The target is a bacterial YCII-related domain-containing protein.

Target sequence: MFVISITYTKSASEIDALLTAHKQFLNEQYADGVFLMSGRKVPRSGGIIIADATDRAEVEAIIETDPFYIGGVAEYEITEFVPSMTAEALSVFRHISDRN

Starting nanobody binder: DVQLVESGGGLVQAGGSLRLSCAASGFTISNYRMYWGRQAPGKGREWVSGIFSAGNTTAYASSVKGRFTISRDNAKNTLYLQMNNLKPEDTALYYCAKRDILLELLELKTDSIYWGQGTQVTVSS

The predicted pose of the binder on its target:
Amino acid sequence: MFVISITYTKSASEIDALLTAHKQFLNEQYADGVFLMSGRKVPRSGGIIIADATDRAEVEAIIETDPFYIGGVAEYEITEFVPSMTAEALSVFRHISDRN
Amino acid sequence: DVQLVESGGGLVQAGGSLRLSCAASGFTISNYRMYWGRQAPGKGREWVSGIFSAGNTTAYASSVKGRFTISRDNAKNTLYLQMNNLKPEDTALYYCAKRDILLELLELKTDSIYWGQGTQVTVSS
Repeated sequence: MFVISITYTKSASEIDALLTAHKQFLNEQYADGVFLMSGRKVPRSGGIIIADATDRAEVEAIIETDPFYIGGVAEYEITEFVPSMTAEALSVFRHISDRN
Repeated sequence: DVQLVESGGGLVQAGGSLRLSCAASGFTISNYRMYWGRQAPGKGREWVSGIFSAGNTTAYASSVKGRFTISRDNAKNTLYLQMNNLKPEDTALYYCAKRDILLELLELKTDSIYWGQGTQVTVSS
């Protein structure tokens, strides 16, 4: 699974100009089950997305379709993690990593 | 029952082209995110391309962008990968895949991705 950290690099007005298109991008990924959760950072400096994607290459390719990426208004940090522990309600995402 | 059957692989010289097909049955491909992935000898499986369930949005790994084109024919329930300007590093077993939507994953407790059996592509120098 992946954590995508978005950090804004442009003004609030430039971000807001792309916000509707960005939300449509998010909704497409939610509909396909790739994005599970997203929200604004506190304080508001960007956003966080939790993604259940195949690998880093898929995550990078999806990011390239984001209006924020296309418009050059944000930077992205991608962290992969193995969800070895979850609440029971999320047990479908639980994985045990092999040591290999 | 869900089935994915890949075809169109083979031996081709560098710079050549191939078109892969993935015949789907047991579901309607236009309702799902569909992928191509590949596995080279001695390496893990890598994601190559995807076509999103909504709209005509397509996405590509950087290593294939501009050379490969994903498409689907909904009337034939078939996914395609057009591969142009092939390189020796494109040599791999190529798989198509269906991504389950979140509701199916939660209800059926299945894996999020159903992979086909694969078709071999070999690019000689």

Nothing here is measured: every structure and every effect on binding is a model's prediction.

The first mutant is K109R, at a binder CDR3 lysine with no stable contact to the target. If this mutation is made, the binder is predicted to bind worse. The mutant cannot be placed on the target with confidence, so no contact explains the loss. The starting design remains the baseline.

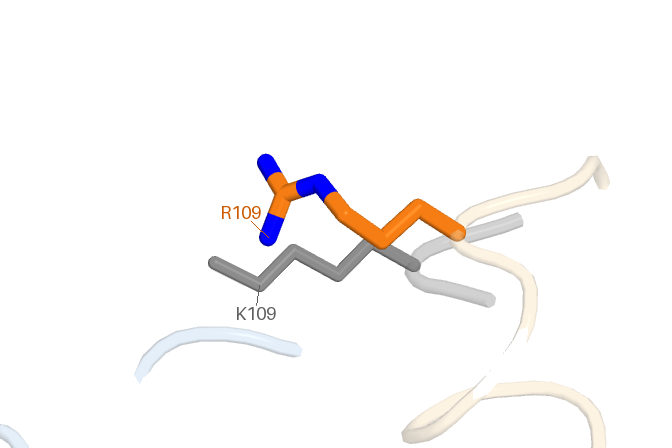
K109R, with the old side chain gray and the new one orange; target residues are blue in close-ups, but none is near enough here. Throughout, dashed lines are the polar contacts of just the one model drawn; the text counts only contacts that most of the models share.

N56D changes a CDR2 asparagine that also lacks a lasting contact. Computed against the baseline, the outcome is positive for binding, and N56D is carried forward. The aspartate finds no partner either, and binder L105 loses its packing against target V92, so the contacts leave the gain unexplained.

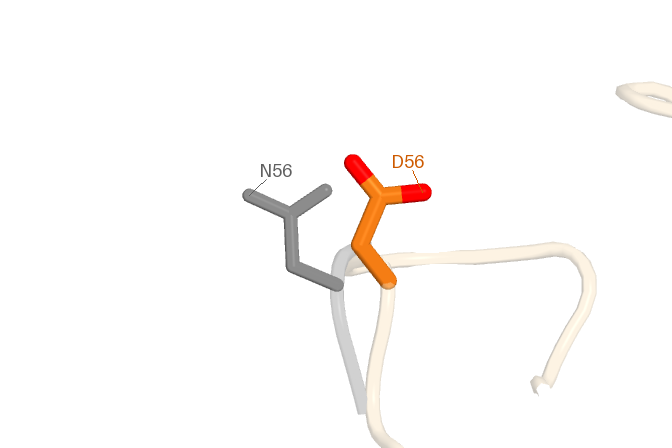
N56D, with no target residue close enough to draw.

T58V/L102V alters a CDR2 threonine that grazes target T65 and a CDR3 leucine that rests on target F93. With this pair, the modelled complex seems far more loosely bound, and no reliable pose emerges. A shorter valine may fail to reach F93, but neither mutation is tested alone.

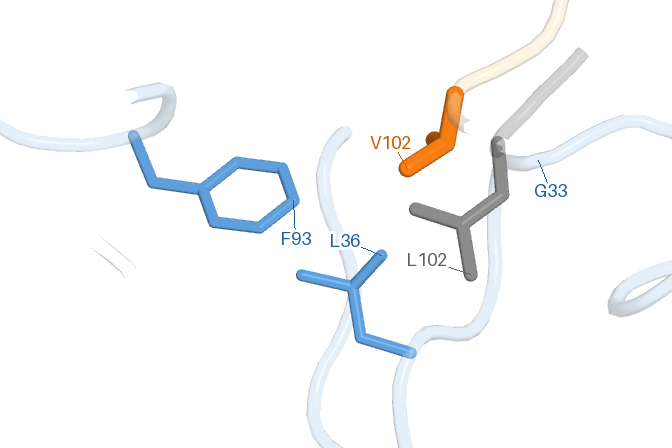
L102V beside target G33, L36 and F93.

T110R replaces a CDR3 threonine in faint contact with target V92. If it is made, the binder is expected to bind far worse. The arginine holds no steady contact. Such a small change in contacts hardly explains the drop, though a long, charged side chain may fit this part of the loop poorly.

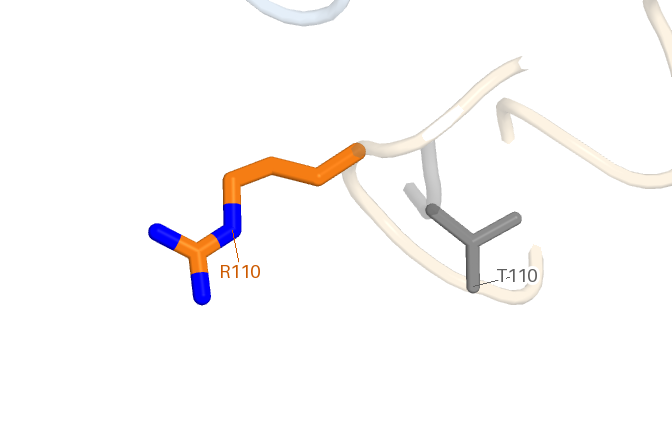
T110R, with no target residue within drawing range.

T110Y puts an aromatic ring in place of the same threonine near target V92. The computed outcome is negative for binding, though less so than with arginine. Tyrosine also fails to engage the target, which suggests that bulk here has a cost and brings nothing in return.

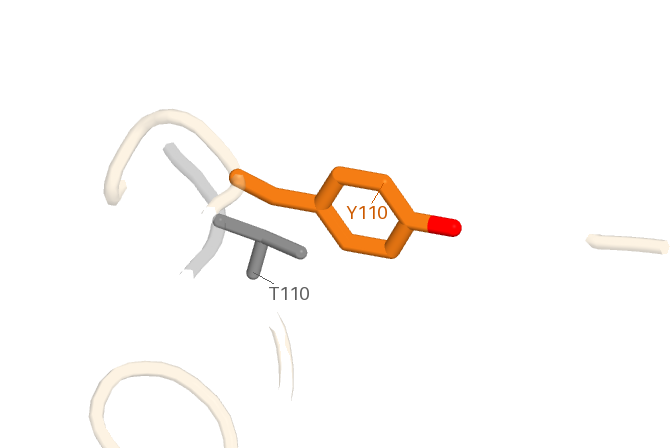
T110Y, with no target residue near enough to show.

T58Y/R99G changes the threonine beside target T65 together with a CDR3 arginine. Binder R99 forms a salt bridge with target D52, hydrogen bonds to the backbone of target G33 and D52, and lies against target V34. With both mutations, the predicted complex seems much more loosely bound, and its pose is uncertain. Glycine can replace none of the arginine's side-chain interactions, a likely cause, although T58Y may contribute.

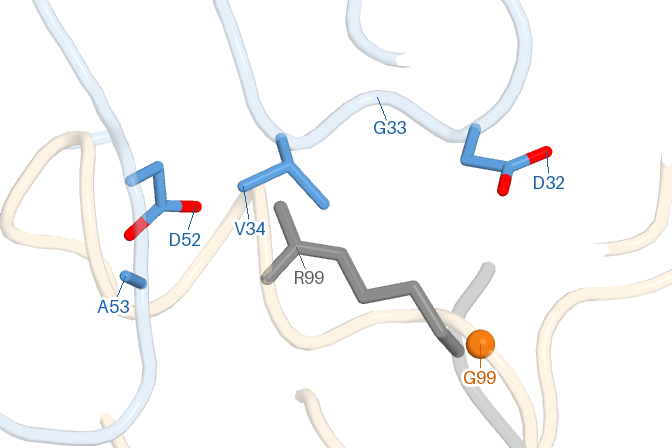
R99G laid onto the baseline pose, with target D32, G33, V34, D52 and A53.

I101L swaps a CDR3 isoleucine that brushes target A31 and D32 for its isomer. If it is made, the binder is predicted to bind about equally well. Leucine keeps the same marginal contacts, as suits so mild a change. Binder L105 gains packing against target V92 and F93 without clear benefit, and the baseline still carries only N56D.

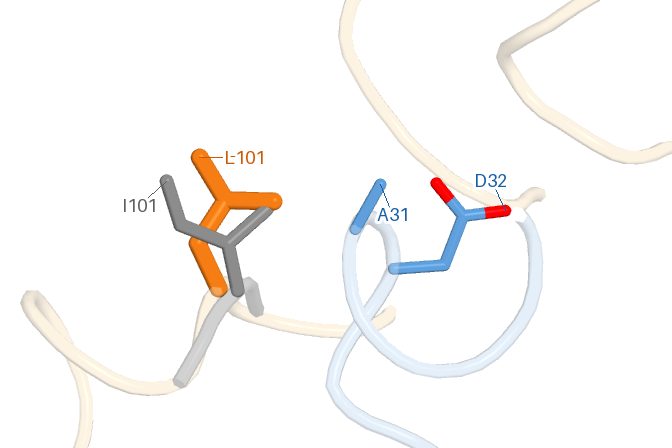
I101L next to target A31 and D32.

R99T changes only the arginine that ties the binder to target G33, V34 and D52. Computed against the baseline, the outcome is strongly negative for binding, and the mutant has no dependable placement. This time the loss belongs to position 99 alone. Threonine is neutral and probably too short to reach the acid and the backbone groups that arginine bridges.

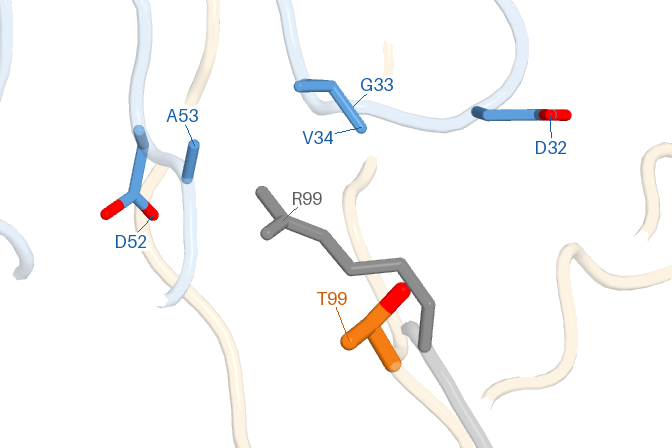
R99T superposed on the baseline pose, among target D32, G33, V34, D52 and A53.

G55S adds a small side chain to a CDR2 glycine with no persistent target contact. With it, the modelled complex seems more tightly bound, and the baseline becomes G55S/N56D. The serine hydrogen bonds to target E28, with both backbone and side chain involved. Binder F52 also settles against E28, and binder L105 against target V92 and F93. A small donor facing the glutamate plausibly secures this edge of CDR2.

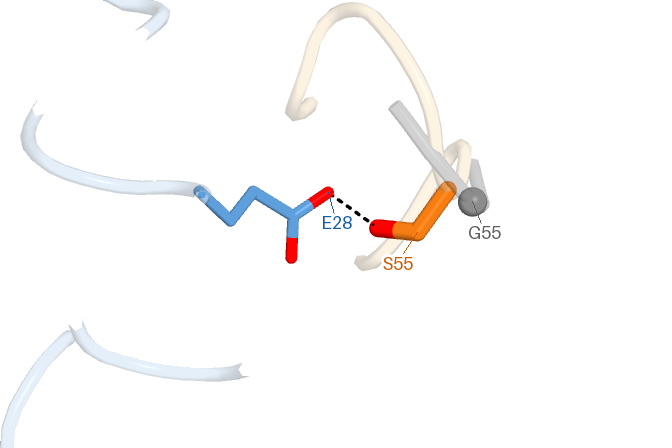
G55S beside target E28.

F52Y/R99H changes the CDR2 phenylalanine lying against target E28 and Q29, and the arginine that holds target D52 and the stretch from D32 to V34. If both mutations are made, binding is predicted to be far worse. The pose shifts: the tyrosine meets target D32 and V34 and hydrogen bonds to target E58, while the histidine scarcely reaches D52. Binder R33 leaves target Q29 and D32 to pair with D52. It may be filling the vacancy left by R99 at the cost of its own partners, but the tyrosine's share cannot be separated.

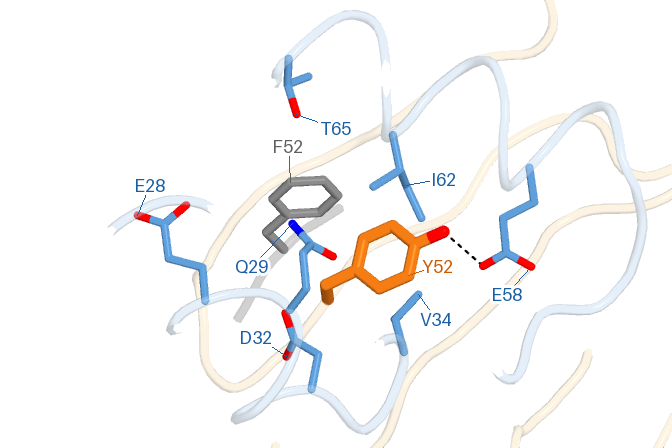
F52Y among target E28, Q29, D32, V34, E58, I62 and T65.

S55G/L105A removes the serine bonded to target E28 and shortens the CDR3 leucine covering target V92 and F93. The computed result is strongly negative for binding. The bonds to E28 vanish, binder F52 loses its contact there, and the alanine only skims V92. Weakening a polar site and a hydrophobic site together probably accounts for the size of the loss.

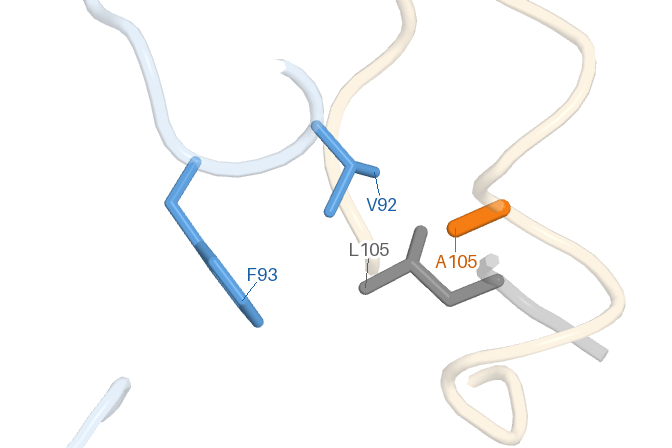
L105A with target V92 and F93.

F52Q/K109M replaces the ring against target E28 and Q29 and a lysine that now lightly touches target V92. With these mutations, the predicted complex seems far more loosely bound. The glutamine hydrogen bonds to E28 and Q29 and the methionine leans on V92, but binder S55 loses its bonds to E28. The new contacts apparently do not repay the loss of the ring and the serine's bonds, though neither mutation is isolated.

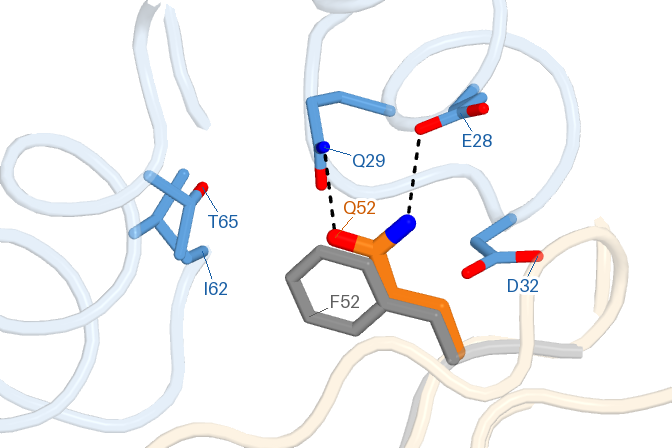
F52Q among target E28, Q29, D32, I62 and T65.

K109R returns on the G55S/N56D baseline, where the lysine sits at the fringe of target V92. If it is made here, the binder is expected to bind about as well as before, and the baseline stands. The arginine hydrogen bonds to target S91, perhaps too peripheral a contact to matter. The same mutation is unfavorable in the starting design, so its effect appears to depend on the background.

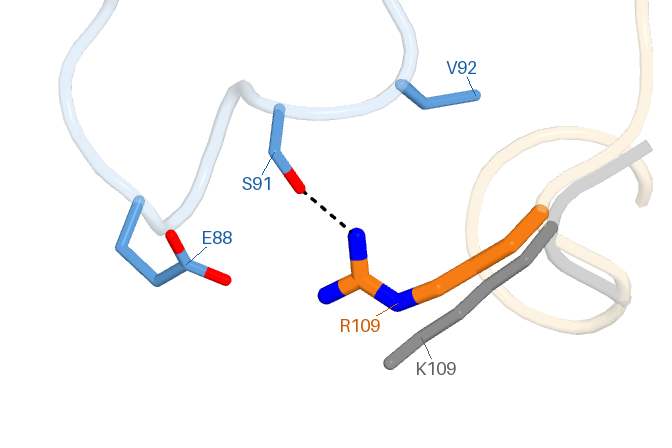
K109R near target E88, S91 and V92.

S53N/S112M changes a CDR2 serine that hydrogen bonds to target D32 and a CDR3 serine just within reach of target D52. Computed against the baseline, the pair is negative for binding. The asparagine keeps only the backbone bond to D32, and the methionine lies against D52. Binder F52 loses target Q29, and binder L105 loses target F93. Giving up a hydrogen bond to one acid for nonpolar contact with another is plausibly a poor trade.

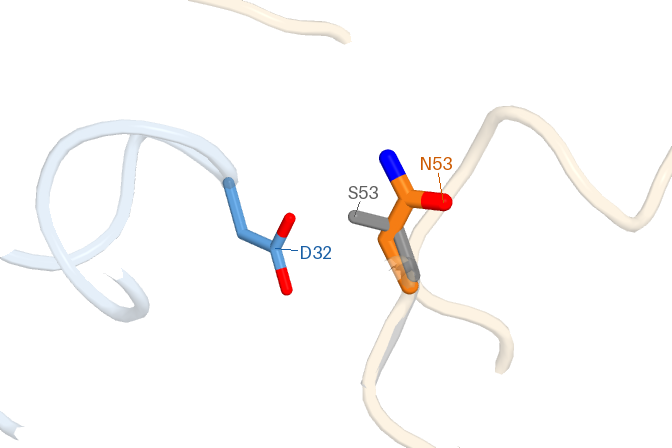
S53N beside target D32.

S55R/L105R puts arginines in place of the serine bonded to target E28 and the leucine on target V92 and F93. With both, the modelled complex seems more loosely bound. Binder R55 forms a salt bridge with E28 and contacts target Q24, whereas binder R105 has no regular partner. Binder I101 and L102 pick up some packing. Losing leucine from the hydrophobic patch may outweigh these gains, and the effect of S55R alone is unknown.

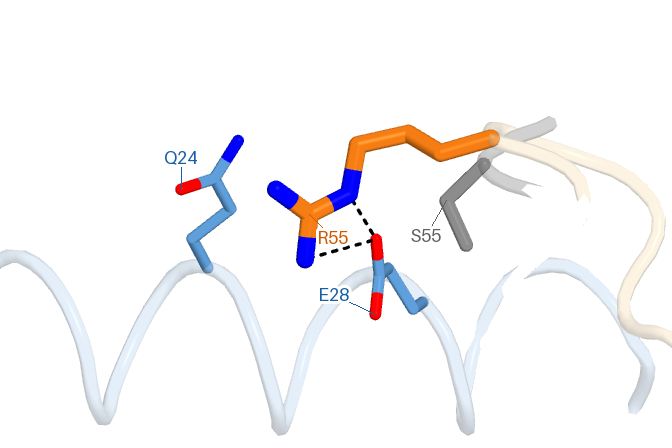
S55R with target Q24 and E28.

R33H/S112Y changes the serine near target D52 along with a CDR1 arginine, which forms a salt bridge with target D32, hydrogen bonds to target Q29 and touches target V34. If both mutations are made, the binder is predicted to bind far worse. The tyrosine hydrogen bonds to D52. The histidine still touches D32 but bonds to target E58, while binder Y35 switches from E58 to target T54 and binder S55 loses its backbone bond to target E28. The lost salt bridge and rearranged polar network are likely causes, though the two mutations cannot be judged separately.

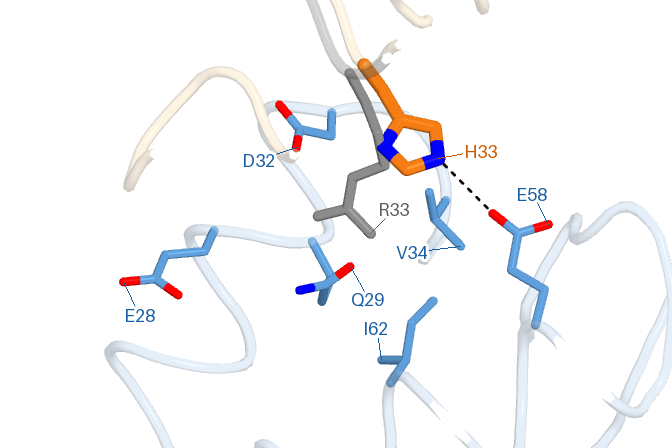
R33H among target E28, Q29, D32, V34, E58 and I62.

A54L/D100N alters a CDR2 alanine that grazes target E28 and a CDR3 aspartate at the edge of target D32 and G33. The computed outcome is positive for binding, and both mutations join the baseline. The leucine nestles against target E28 and A31, the asparagine stays lightly in touch with D32, and binder F52 loses contact with target Q29. Added packing on the helix, removal of a negative charge beside D32, or both could explain the gain.

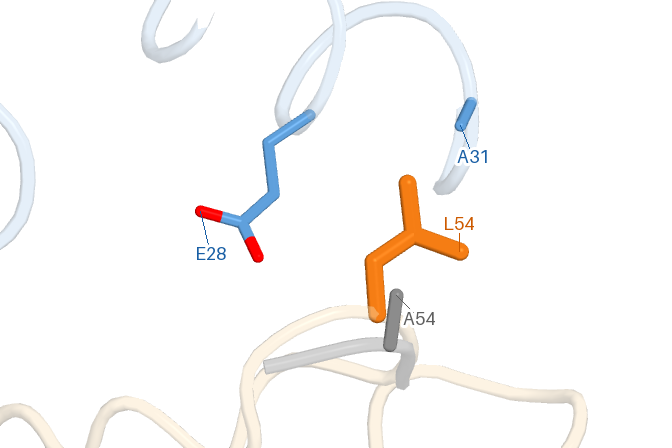
A54L beside target E28 and A31.

I101T makes a polar residue of the isoleucine that now only brushes target A31. With it, the predicted complex seems about as tightly bound, and the mutation is not kept. The threonine has no stable contact. Together with I101L, this suggests that the side chain contributes little to the interface.

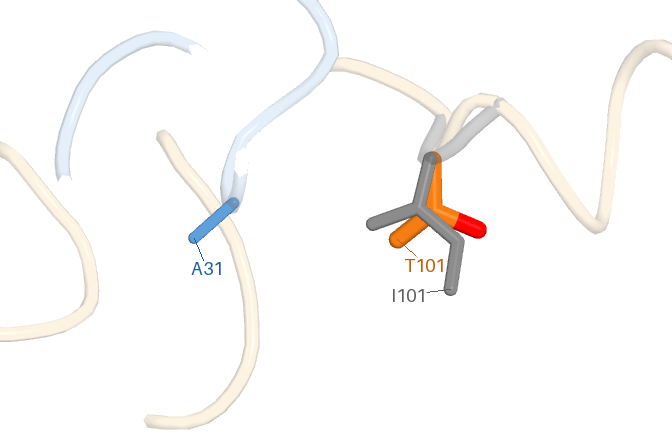
I101T near target A31.

T110V exchanges the hydroxyl of the threonine near target V92 for a methyl group. If it is made, the binder is expected to bind about equally well, so the baseline is unchanged. Valine makes no lasting target contact. Since arginine and tyrosine both fare worse here, a small, branched shape seems to matter more than the hydroxyl.

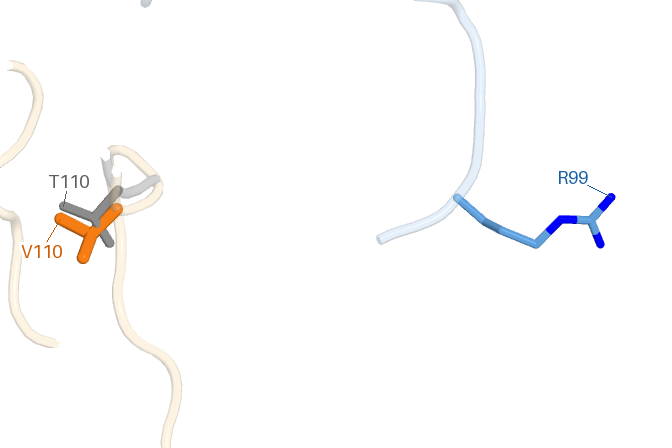
T110V with the target's own R99.

The best design overall is A54L/G55S/N56D/D100N, with a confidently modelled interface and far better predicted binding than the start.

Its sequence: DVQLVESGGGLVQAGGSLRLSCAASGFTISNYRMYWGRQAPGKGREWVSGIFSLSDTTAYASSVKGRFTISRDNAKNTLYLQMNNLKPEDTALYYCAKRNILLELLELKTDSIYWGQGTQVTVSS

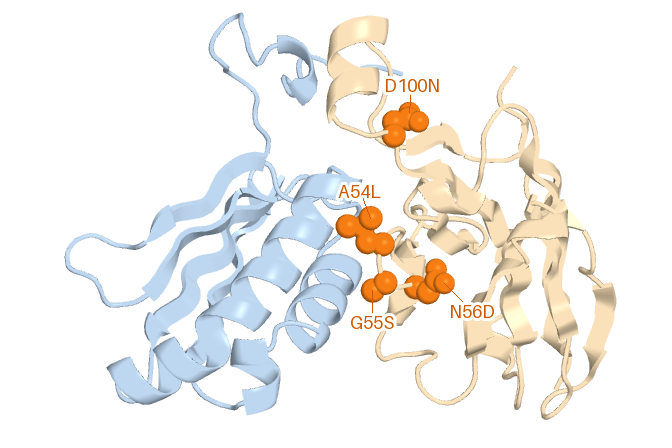
The whole final complex, with the target pale blue, the binder pale orange and the side chains that differ from the start as orange spheres.

The predictions favor a binder that meets this target's acidic surface with arginines and hydrogen bond donors. The clearest case is binder R99, which pairs with target D52 and bonds to the nearby backbone. Binder R33 plays a similar part at target D32, although its evidence comes from a double mutant. In CDR2, the favored set is phenylalanine at 52, serine at 53 for target D32, leucine at 54 against target E28 and A31, and serine at 55 for E28. Binder D56 is favored for reasons the contacts do not reveal, and binder N100 shares its credit with L54.

The favored design also keeps binder L102, L105 and L106 over the hydrophobic patch at target V92 and F93. Binder Y35 on target E58, binder W47 along the target surface from T54 to A61, and binder K65 on target E64 complete the main contacts, though none of these three is tested by mutation.

The predictions argue against replacing either arginine, putting bulky residues at binder position 110 and, on the evidence of paired mutations, shortening or charging the CDR3 leucines or making binder position 52 more polar. A new hydrogen bond or salt bridge is not enough to improve predicted binding, particularly when established contacts are lost alongside it.